Biochemist: What surface does this nanobody cover on its target, the Stage 0 sporulation protein A homolog from Bacillota? Here are the sequences.

Target: MNSEKKSQLKKILVVDDEDIIRDLMGEILTLLGYEPILCGSPVDSIQLYLERHDEISLIFIDMIMPEISGRQLFDEFMKIDPTKKVIVLSGYSMEHETQKLLEDGVSAFVQKPVSIKELSKIISENIG

Starting nanobody: EVQLVESGGGLVQAGGSLRLSCVASGITISNDLMAWYRQPPGNERDWVATIYKDFTLYADSVKGRFTVSRDNAKNTLYLQMNSLEPEDTATYYCWDKKNDIWGQGTLVTVSS

Computed backbone of the complex, before any changes:
């Protein structure tokens, strides 16, 4: 009996260049019973997504990042695998940009600062 | 059937207020991501405001003057519009993202 069905936590990709926010998200996701995949480089996250999109259940991306904006990253992810739901981490000054992404297929948004209660509800509604 | 129906539009003088309603039937909109849009005469549809759970977003042009809210018990989305300006003249639509449905629109005309 070789094929043991491994119990796997659902994997959630977080792309945010700010170490403090990314680490906080990782801690919260772990507490909620998920496996965080944390990426601080939006450019590197594209390659990561190319290789691992099948195992990812939900994506969080930050709206403001150096080199590649959240918009550009969303567009690249949708080219690779459009079936995964994306939630954006929205800052106060990014309201119009956030709305544009919601129109274009982003599933939801979270306003910073991020709380465990809010994340738990939003993840349960969106995770496949 | 599943539909959104806007109401509360009308003619109002500049500086006045209106409250728009968007009543959902055939679906429950509790905690859905929903938005108000408007289409000025002869122009493209513009985003106005969004609500998702307790989060709200506003277009710069209406921030501080408009308030989006909802009453889950009445299955109704609201837009409170204060300090109206002639530039607010438009047909206002509500949108439910989850079901990708729009209402028929309600006309707001703001006179000088």
């Amino acid at each position: 009996m070789n094929s043991e069905k491994k119990s796997q936590l659902k994997k959630i990709l977080v792309v945010d260049d700010e170490d403090i926010i990314r680490d906080l998200m990782g801690e919260i996701l772990t507490l909620l019973g998920y496996e965080p995949i944390l990426c601080g480089s939006p450019v590197d996250s594209i390659q990561l997504y190319l290789e691992r999109h099948d195992e990812i259940s939900l994506i969080f991306i930050d709206m403001i990042m150096p080199e590649i904006s959240g918009r550009q990253l969303f567009d690249e992810f949708m080219k690779i695998d459009p079936t995964k739901k994306v939630i954006v981490l929205s800052g106060y000054s990014m309201e119009h940009e956030t709305q544009k992404l919601l129109e274009d297929g982003v599933s939801a948004f979270v306003q910073k600062p991020v709380s465990i209660k809010e994340l738990s509800k939003i993840i349960s509604e969106n995770i496949g | 059937e599943v539909q959104l129906v806007e109401s509360g539009g009308g003619l109002v003088q500049a500086g006045g207020s209106l409250r728009l309603s968007c009543v959902a039937s055939g679906i429950t909109i509790s905690n859905d991501l929903m938005a108000w849009y408007r289409q000025p005469p002869g122009n493209e549809r513009d985003w106005v405001a969004t609500i998702y759970k307790d989060f709200t977003l506003y277009a710069d042009s209406v921030k501080g003057r408009f308030t989006v809210s909802r009453d889950n018990a009445k299955n109704t989305l609201y837009l409170q519009m204060n300090s109206l300006e002639p530039e607010d003249t438009a047909t206002y639509y509500c949108w439910d993202k989850k079901n990708d449905i729009w209402g028929q629109g309600t006309l707001v005309t703001v006179s000088s």

Structural biologist: It covers a largely hydrophobic strand and the helices on either side. All structures and outcomes here are computed predictions, which real binding may not follow. Numbering runs sequentially along each chain, without an antibody scheme.

The binder's Y52, F55 and L57 in CDR2, with L33 in CDR1, gather around target F109 on the strand. Framework residues Y37, W47 and K63 meet the target helix bearing E95, Q99 and E103, while binder K53 reaches I122 and E125 on the other helix. In CDR3, K97 hydrogen bonds to the target backbone at L102 and V106.

Biochemist: What does A35→D in the binder's CDR1 do?

Structural biologist: It is predicted to bind far worse. A35 only grazes target Q99, and with aspartate the model cannot place the binder reliably. A charge may be hard to accommodate in that space.

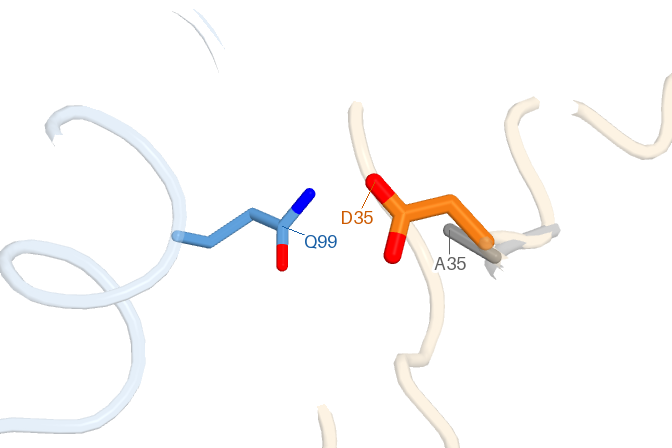
A35→D overlaid on the earlier pose near target Q99, with the old side chain gray, the new one orange and the target blue. Throughout, dashed lines are the polar contacts of just the one model drawn; the discussion ignores those that don't recur across predictions.

Biochemist: How about D32→N in CDR1 with D54→E in CDR2?

Structural biologist: The pair is expected to help, and becomes the running best. Position 32 has no stable target contact either way. The longer E54 reaches target E118, which D54 does not, though this brings like charges together. Added packing or the loss of a negative charge at 32 could be responsible, but neither edit is tested alone.

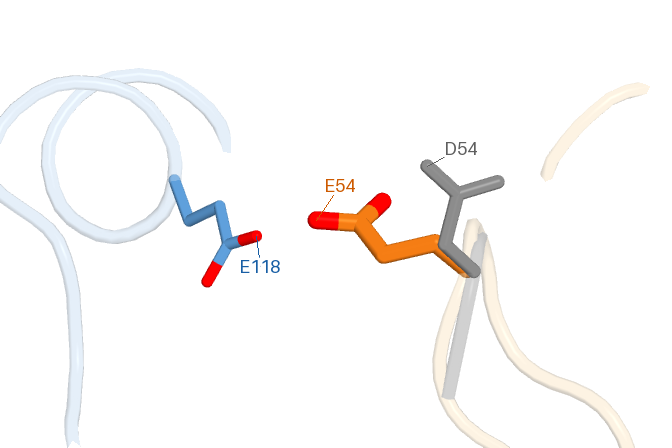
D54→E beside target E118.

Biochemist: And N32→H with F55→H?

Structural biologist: Predicted binding is about the same, so neither is kept. Position 32 still makes no lasting contact. H55 gives up target V110 but hydrogen bonds to Q111 and E118, while binder E54 stops packing against E118. The polar gains may offset the lost packing.

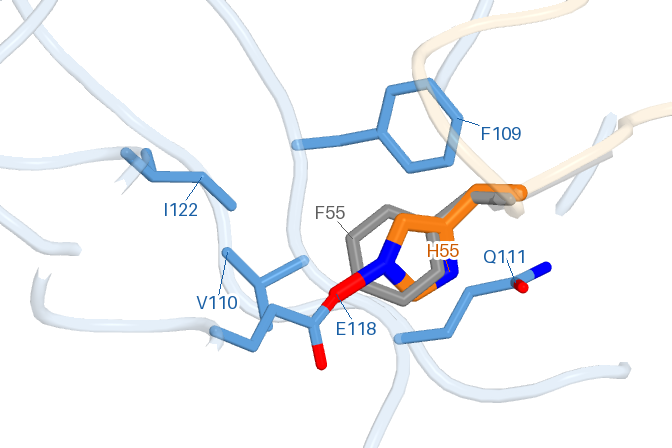
F55→H among target F109, V110, Q111, E118 and I122.

Biochemist: What happens with L33→I in CDR1?

Structural biologist: This design is far more likely to bind, by the model, and is the new running best. I33 keeps target L102 and trades F109 for A108. Binder T50 now rests against F109, although binder K97 loses its hydrogen bond to L102 and its packing with S107. Branching closer to the backbone may let the side chain fit the strand more snugly.

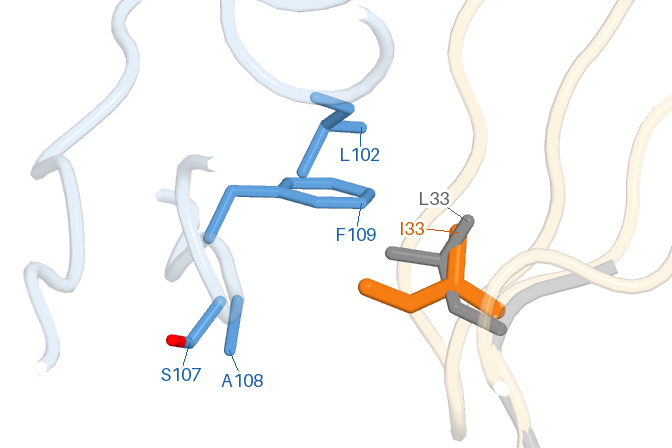
L33→I with target L102, S107, A108 and F109.

Biochemist: What about F55→L in CDR2 with K97→L in CDR3?

Structural biologist: They are expected to hurt greatly, and no dependable pose emerges. F55 lies against target F109, V110, Q111 and V114, and K97 bonds to the backbone of target V106. Leucine offers neither a broad ring nor a side-chain donor, so either loss could matter.

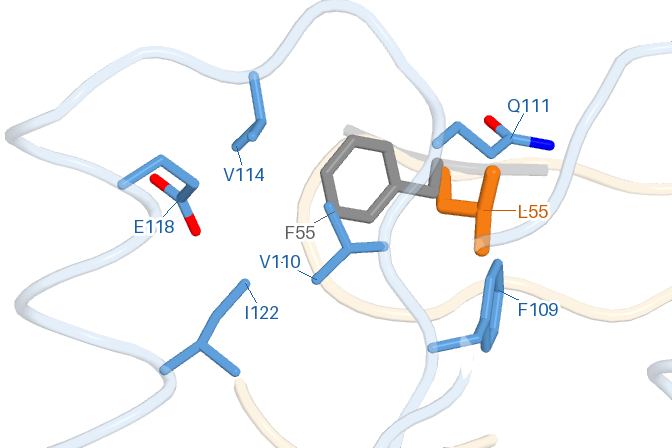
F55→L overlaid on the earlier pose, with target F109, V110, Q111 and V114.

Biochemist: How does I33→Y with Y52→M fare?

Structural biologist: Much worse, by the model, which finds no convincing placement. Tyrosine may be too bulky where I33 meets target L102 and A108, and methionine removes the ring lying against target A108, F109 and I122. Their effects cannot be separated.

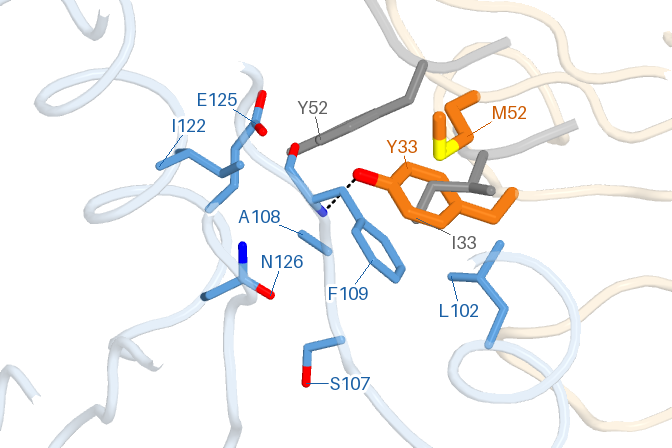
I33→Y and Y52→M near target L102, A108, F109 and I122.

Biochemist: And I33→T with A35→G, both in CDR1?

Structural biologist: This design is predicted to bind worse. T33 only brushes target L102, G35 loses alanine's light touch on Q99, and binder Y37 no longer packs against E103. Trimming both side chains probably leaves this patch underfilled.

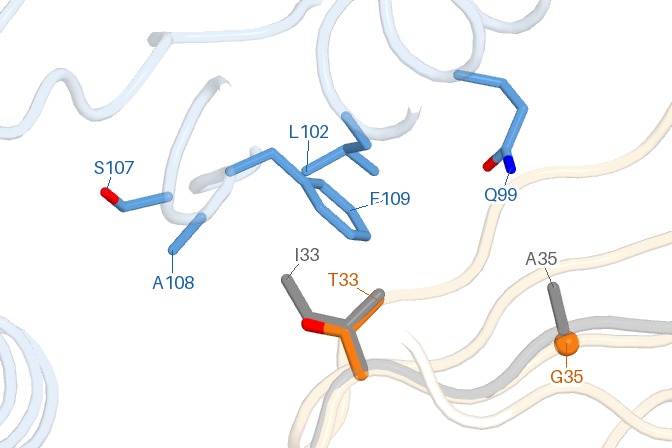
I33→T and A35→G near target Q99, L102 and A108.

Biochemist: What does T56→S in CDR2 do?

Structural biologist: It is predicted to diminish binding. The backbone hydrogen bond to target Q111 survives, but binder T50 loses its contact with F109. Threonine's methyl group may help shape the loop, though the residue's own contacts do not explain the result.

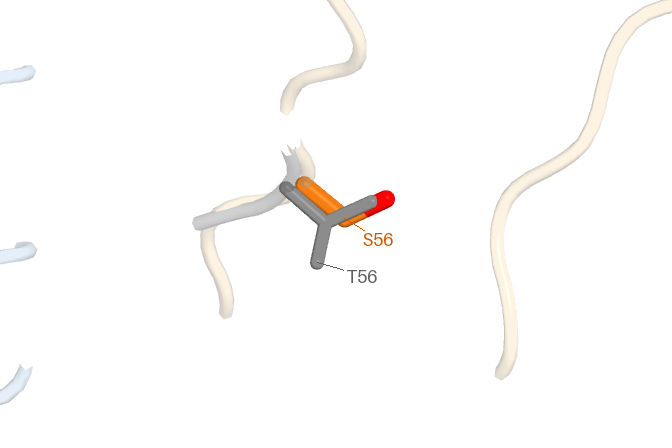
T56→S, with no target residue close enough to draw.

Biochemist: What about E54→K?

Structural biologist: The model expects essentially no change, so E54 stays. Lysine replaces a like-charge pairing with a salt bridge to target E118. That sounds favorable, but exposed charges are screened by water, which may be why either sign is tolerated.

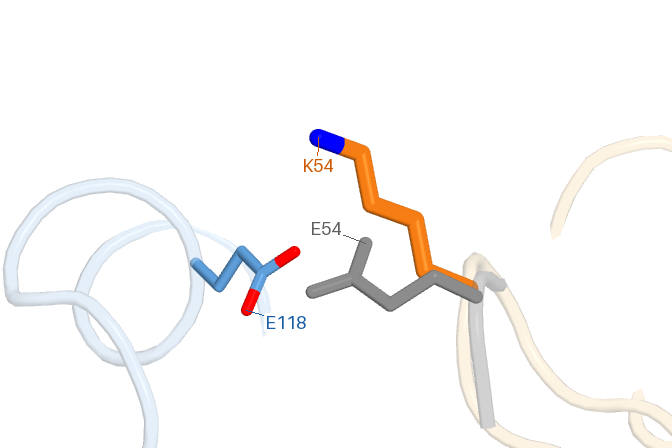
E54→K beside target E118.

Biochemist: And L57→K in CDR2 with K97→M?

Structural biologist: Binding becomes far less likely, by the model, and the pose is uncertain. L57 normally nestles against target E95, T98 and F109, where lysine may have to bury its charge. Methionine, meanwhile, cannot supply K97's hydrogen bond to target V106. Either could be responsible.

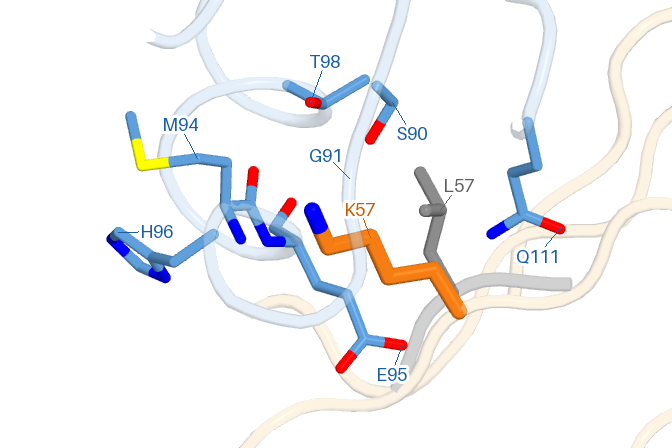
L57→K overlaid on the earlier pose, with target S90, E95, T98 and Q111.

Biochemist: What comes of Y52→H with F55→H?

Structural biologist: Predicted binding falls sharply. H52 retains target F109 but loses A108 and I122. H55 loses target V110 and V114 while bonding to E118. Since H55 appears in an earlier neutral pair, suspicion leans toward position 52, but that comparison involves a different background.

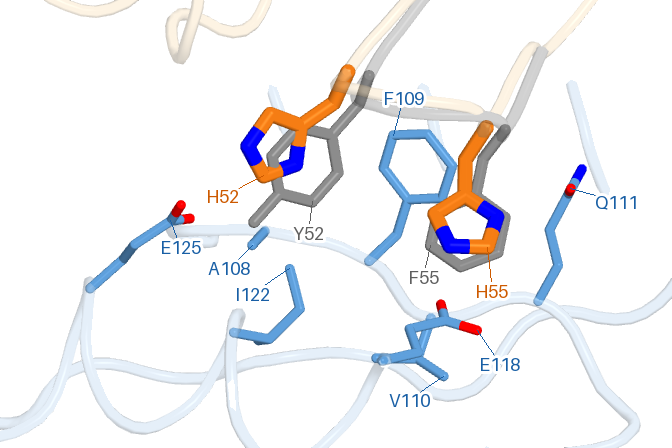
Y52→H and F55→H with target A108, F109, Q111, E118 and I122.

Biochemist: How about K97→R?

Structural biologist: It is expected to hurt a great deal. Arginine keeps the charge and bonds to the target backbone at L102 and S107 as well as V106. However, lysine's packing against L102 goes, as does binder I33's contact with A108. The bulkier tip may disturb the neighboring fit, so extra hydrogen bonds need not mean a better design.

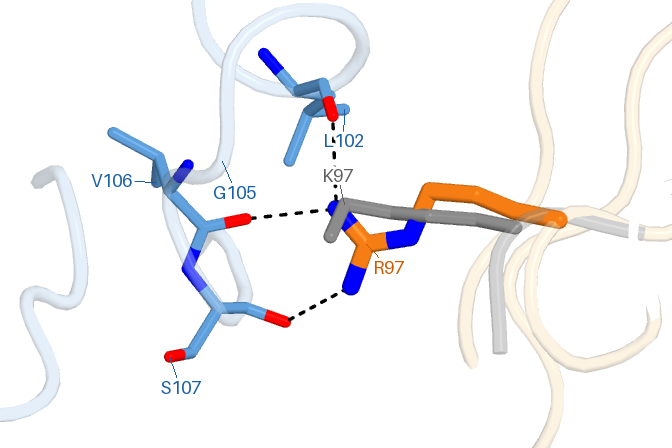
K97→R with target L102, G105, V106 and S107.

Biochemist: And Y52→L with T56→F?

Structural biologist: That design is predicted to bind much worse. L52 still touches target A108, F109 and I122, and F56 keeps the backbone bond to Q111. Binder N31 and F55 even gain contacts with target E125 and E118, respectively. The contacts leave this drop unexplained.

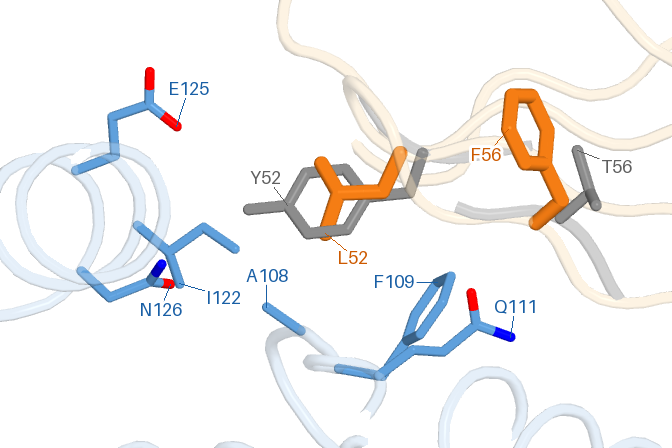
Y52→L and T56→F near target A108, F109, Q111 and I122.

Biochemist: What does K53→Y in CDR2 do?

Structural biologist: It is predicted to boost binding, and joins the running best. K53 forms salt bridges with target E118 and E125. Tyrosine gives these up, stays against I122 and hydrogen bonds to E125, which binder N31 now bonds to as well. A ring with a polar tip may suit this partly hydrophobic, partly acidic helix face.

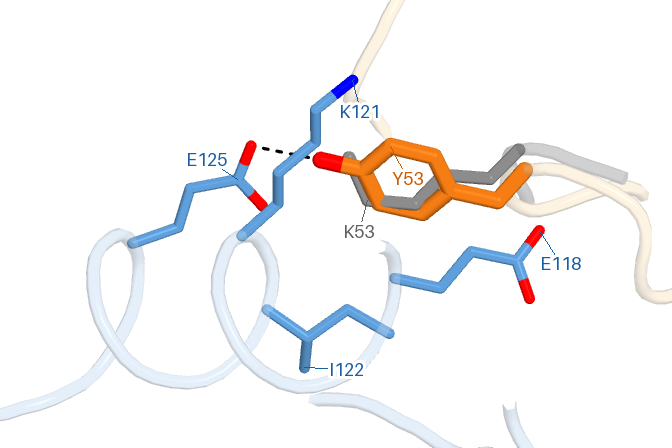
K53→Y with target E118, K121, I122 and E125.

Biochemist: What about M34→L in CDR1 with F55→H?

Structural biologist: The pair is less likely to bind, by the model. Neither residue at 34 engages the target steadily. H55 hydrogen bonds to target Q111 and E118 but loses V110 and V114. That exchange may be unfavorable here, or L34 may alter the binder's own packing.

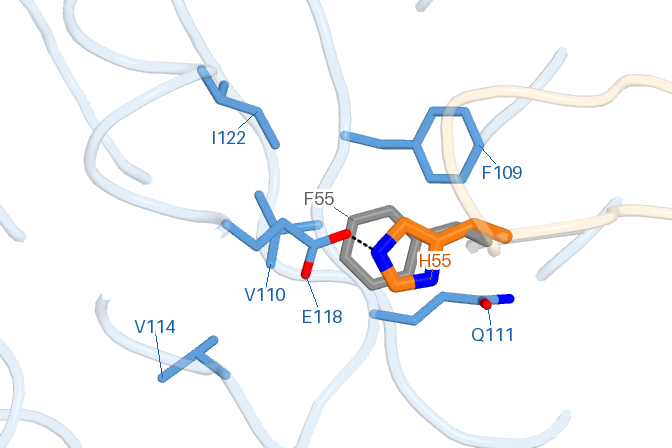
F55→H among target F109, V110, Q111, V114 and E118.

Biochemist: And F55→V?

Structural biologist: It is predicted to diminish binding greatly. Valine reaches target F109 and Q111 but misses V110 and V114. The losses spread: binder T50 leaves F109, Y53 leaves I122, and T56 loses its backbone bond to Q111. This suggests the phenyl ring helps seat all of CDR2.

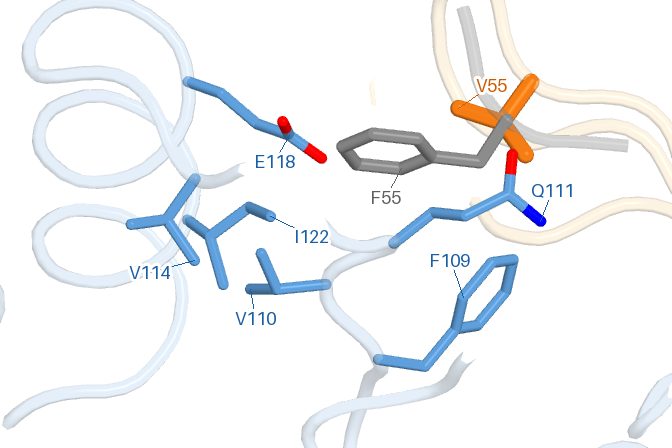
F55→V among target F109, V110, Q111, V114 and I122.

Biochemist: How does L57→R fare?

Structural biologist: The model expects far worse binding. Arginine gains hydrogen bonds to target S90, G91 and Q111, but loses leucine's contact with T98, and binder T56 no longer bonds to Q111. As may happen with lysine, a long charged side chain seems to fit poorly in this space beside target F109.

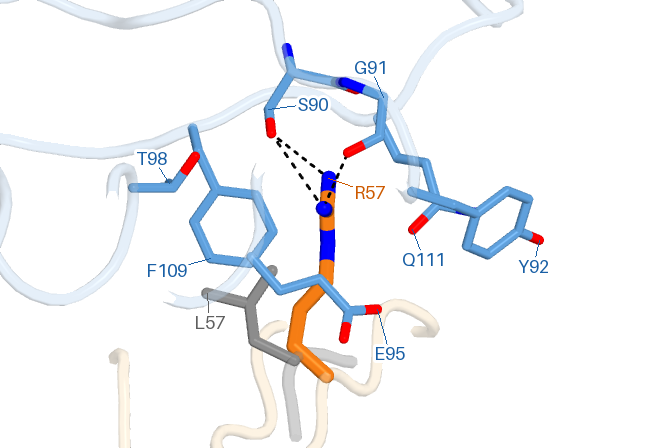
L57→R with target S90, G91, E95, T98, F109 and Q111.

Biochemist: What happens with Y52→F and F55→I?

Structural biologist: Together they are expected to hurt badly. F52 keeps tyrosine's packing partners, whereas I55 loses target V110 and V114. Binder T50 and Y53 also slip off F109 and I122, and E54 is no longer close to E118. The resemblance to F55→V points toward position 55, without clearing the loss of Y52's hydroxyl.

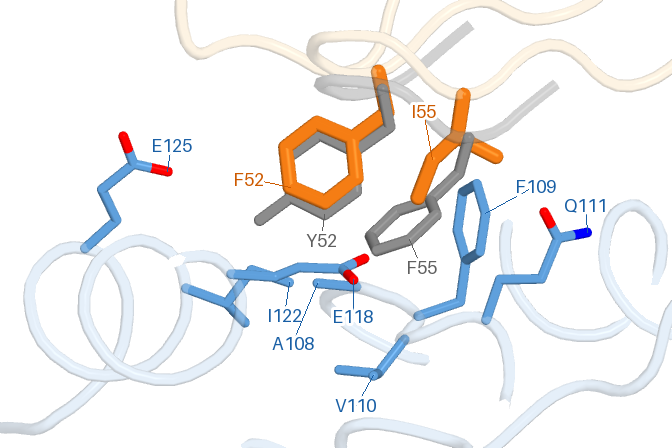
Y52→F and F55→I with target A108, F109, V110, Q111 and I122.

Biochemist: And K97→V?

Structural biologist: This design is much less likely to bind, by the model, with no trustworthy pose. K97 lies along target L102 and S107 and bonds to the backbone of V106. Valine has neither the reach nor the amine. Given the arginine result, the site seems to need a slender chain as well as a donor.

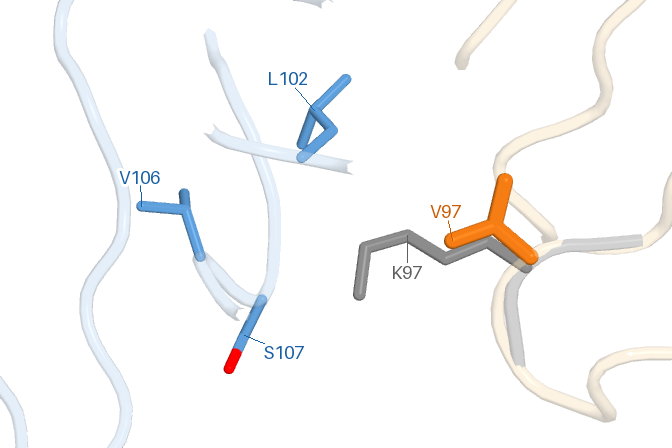
K97→V overlaid on the earlier pose, with target L102, V106 and S107.

Biochemist: Which design comes out best overall?

Structural biologist: The one carrying D32→N, L33→I, K53→Y and D54→E. It is predicted to bind far better than the start, with a confidently modelled interface.

Its sequence is: EVQLVESGGGLVQAGGSLRLSCVASGITISNNIMAWYRQPPGNERDWVATIYYEFTLYADSVKGRFTVSRDNAKNTLYLQMNSLEPEDTATYYCWDKKNDIWGQGTLVTVSS

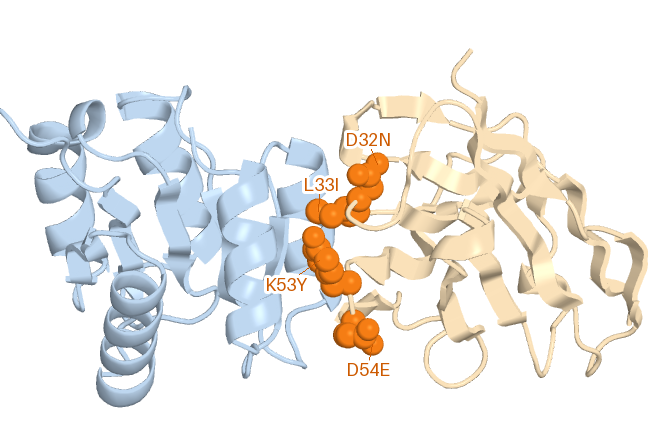
The final complex, with the target pale blue, the binder pale orange and side chains that differ from the start as orange spheres.

Biochemist: So what does this target want from a binder?

Structural biologist: The predictions favor closely fitted hydrophobic side chains around target F109. On the binder, that means isoleucine at 33 against L102 and A108, phenylalanine at 55 reaching V110 and V114, and leucine at 57 beside T98. Tyrosine looks worth keeping at 52, although its replacements all come paired with other edits.

Around that center, they favor tyrosine at 53 for target I122 and E125, threonine at 56, and lysine at 97 for the target backbone at V106. The binder's Y37, W47, T50, Y58 and K63 hold the target helix running from E95 to E103, but no edit tests them. Binder position 54 accepts either charge.

The predictions argue against charged side chains at 35 or 57, aliphatic replacements at 55, and any of the tried substitutes for K97, even arginine. They also caution against trading a close fit for extra polar contacts, since on this surface an added salt bridge or hydrogen bond often brings no predicted gain.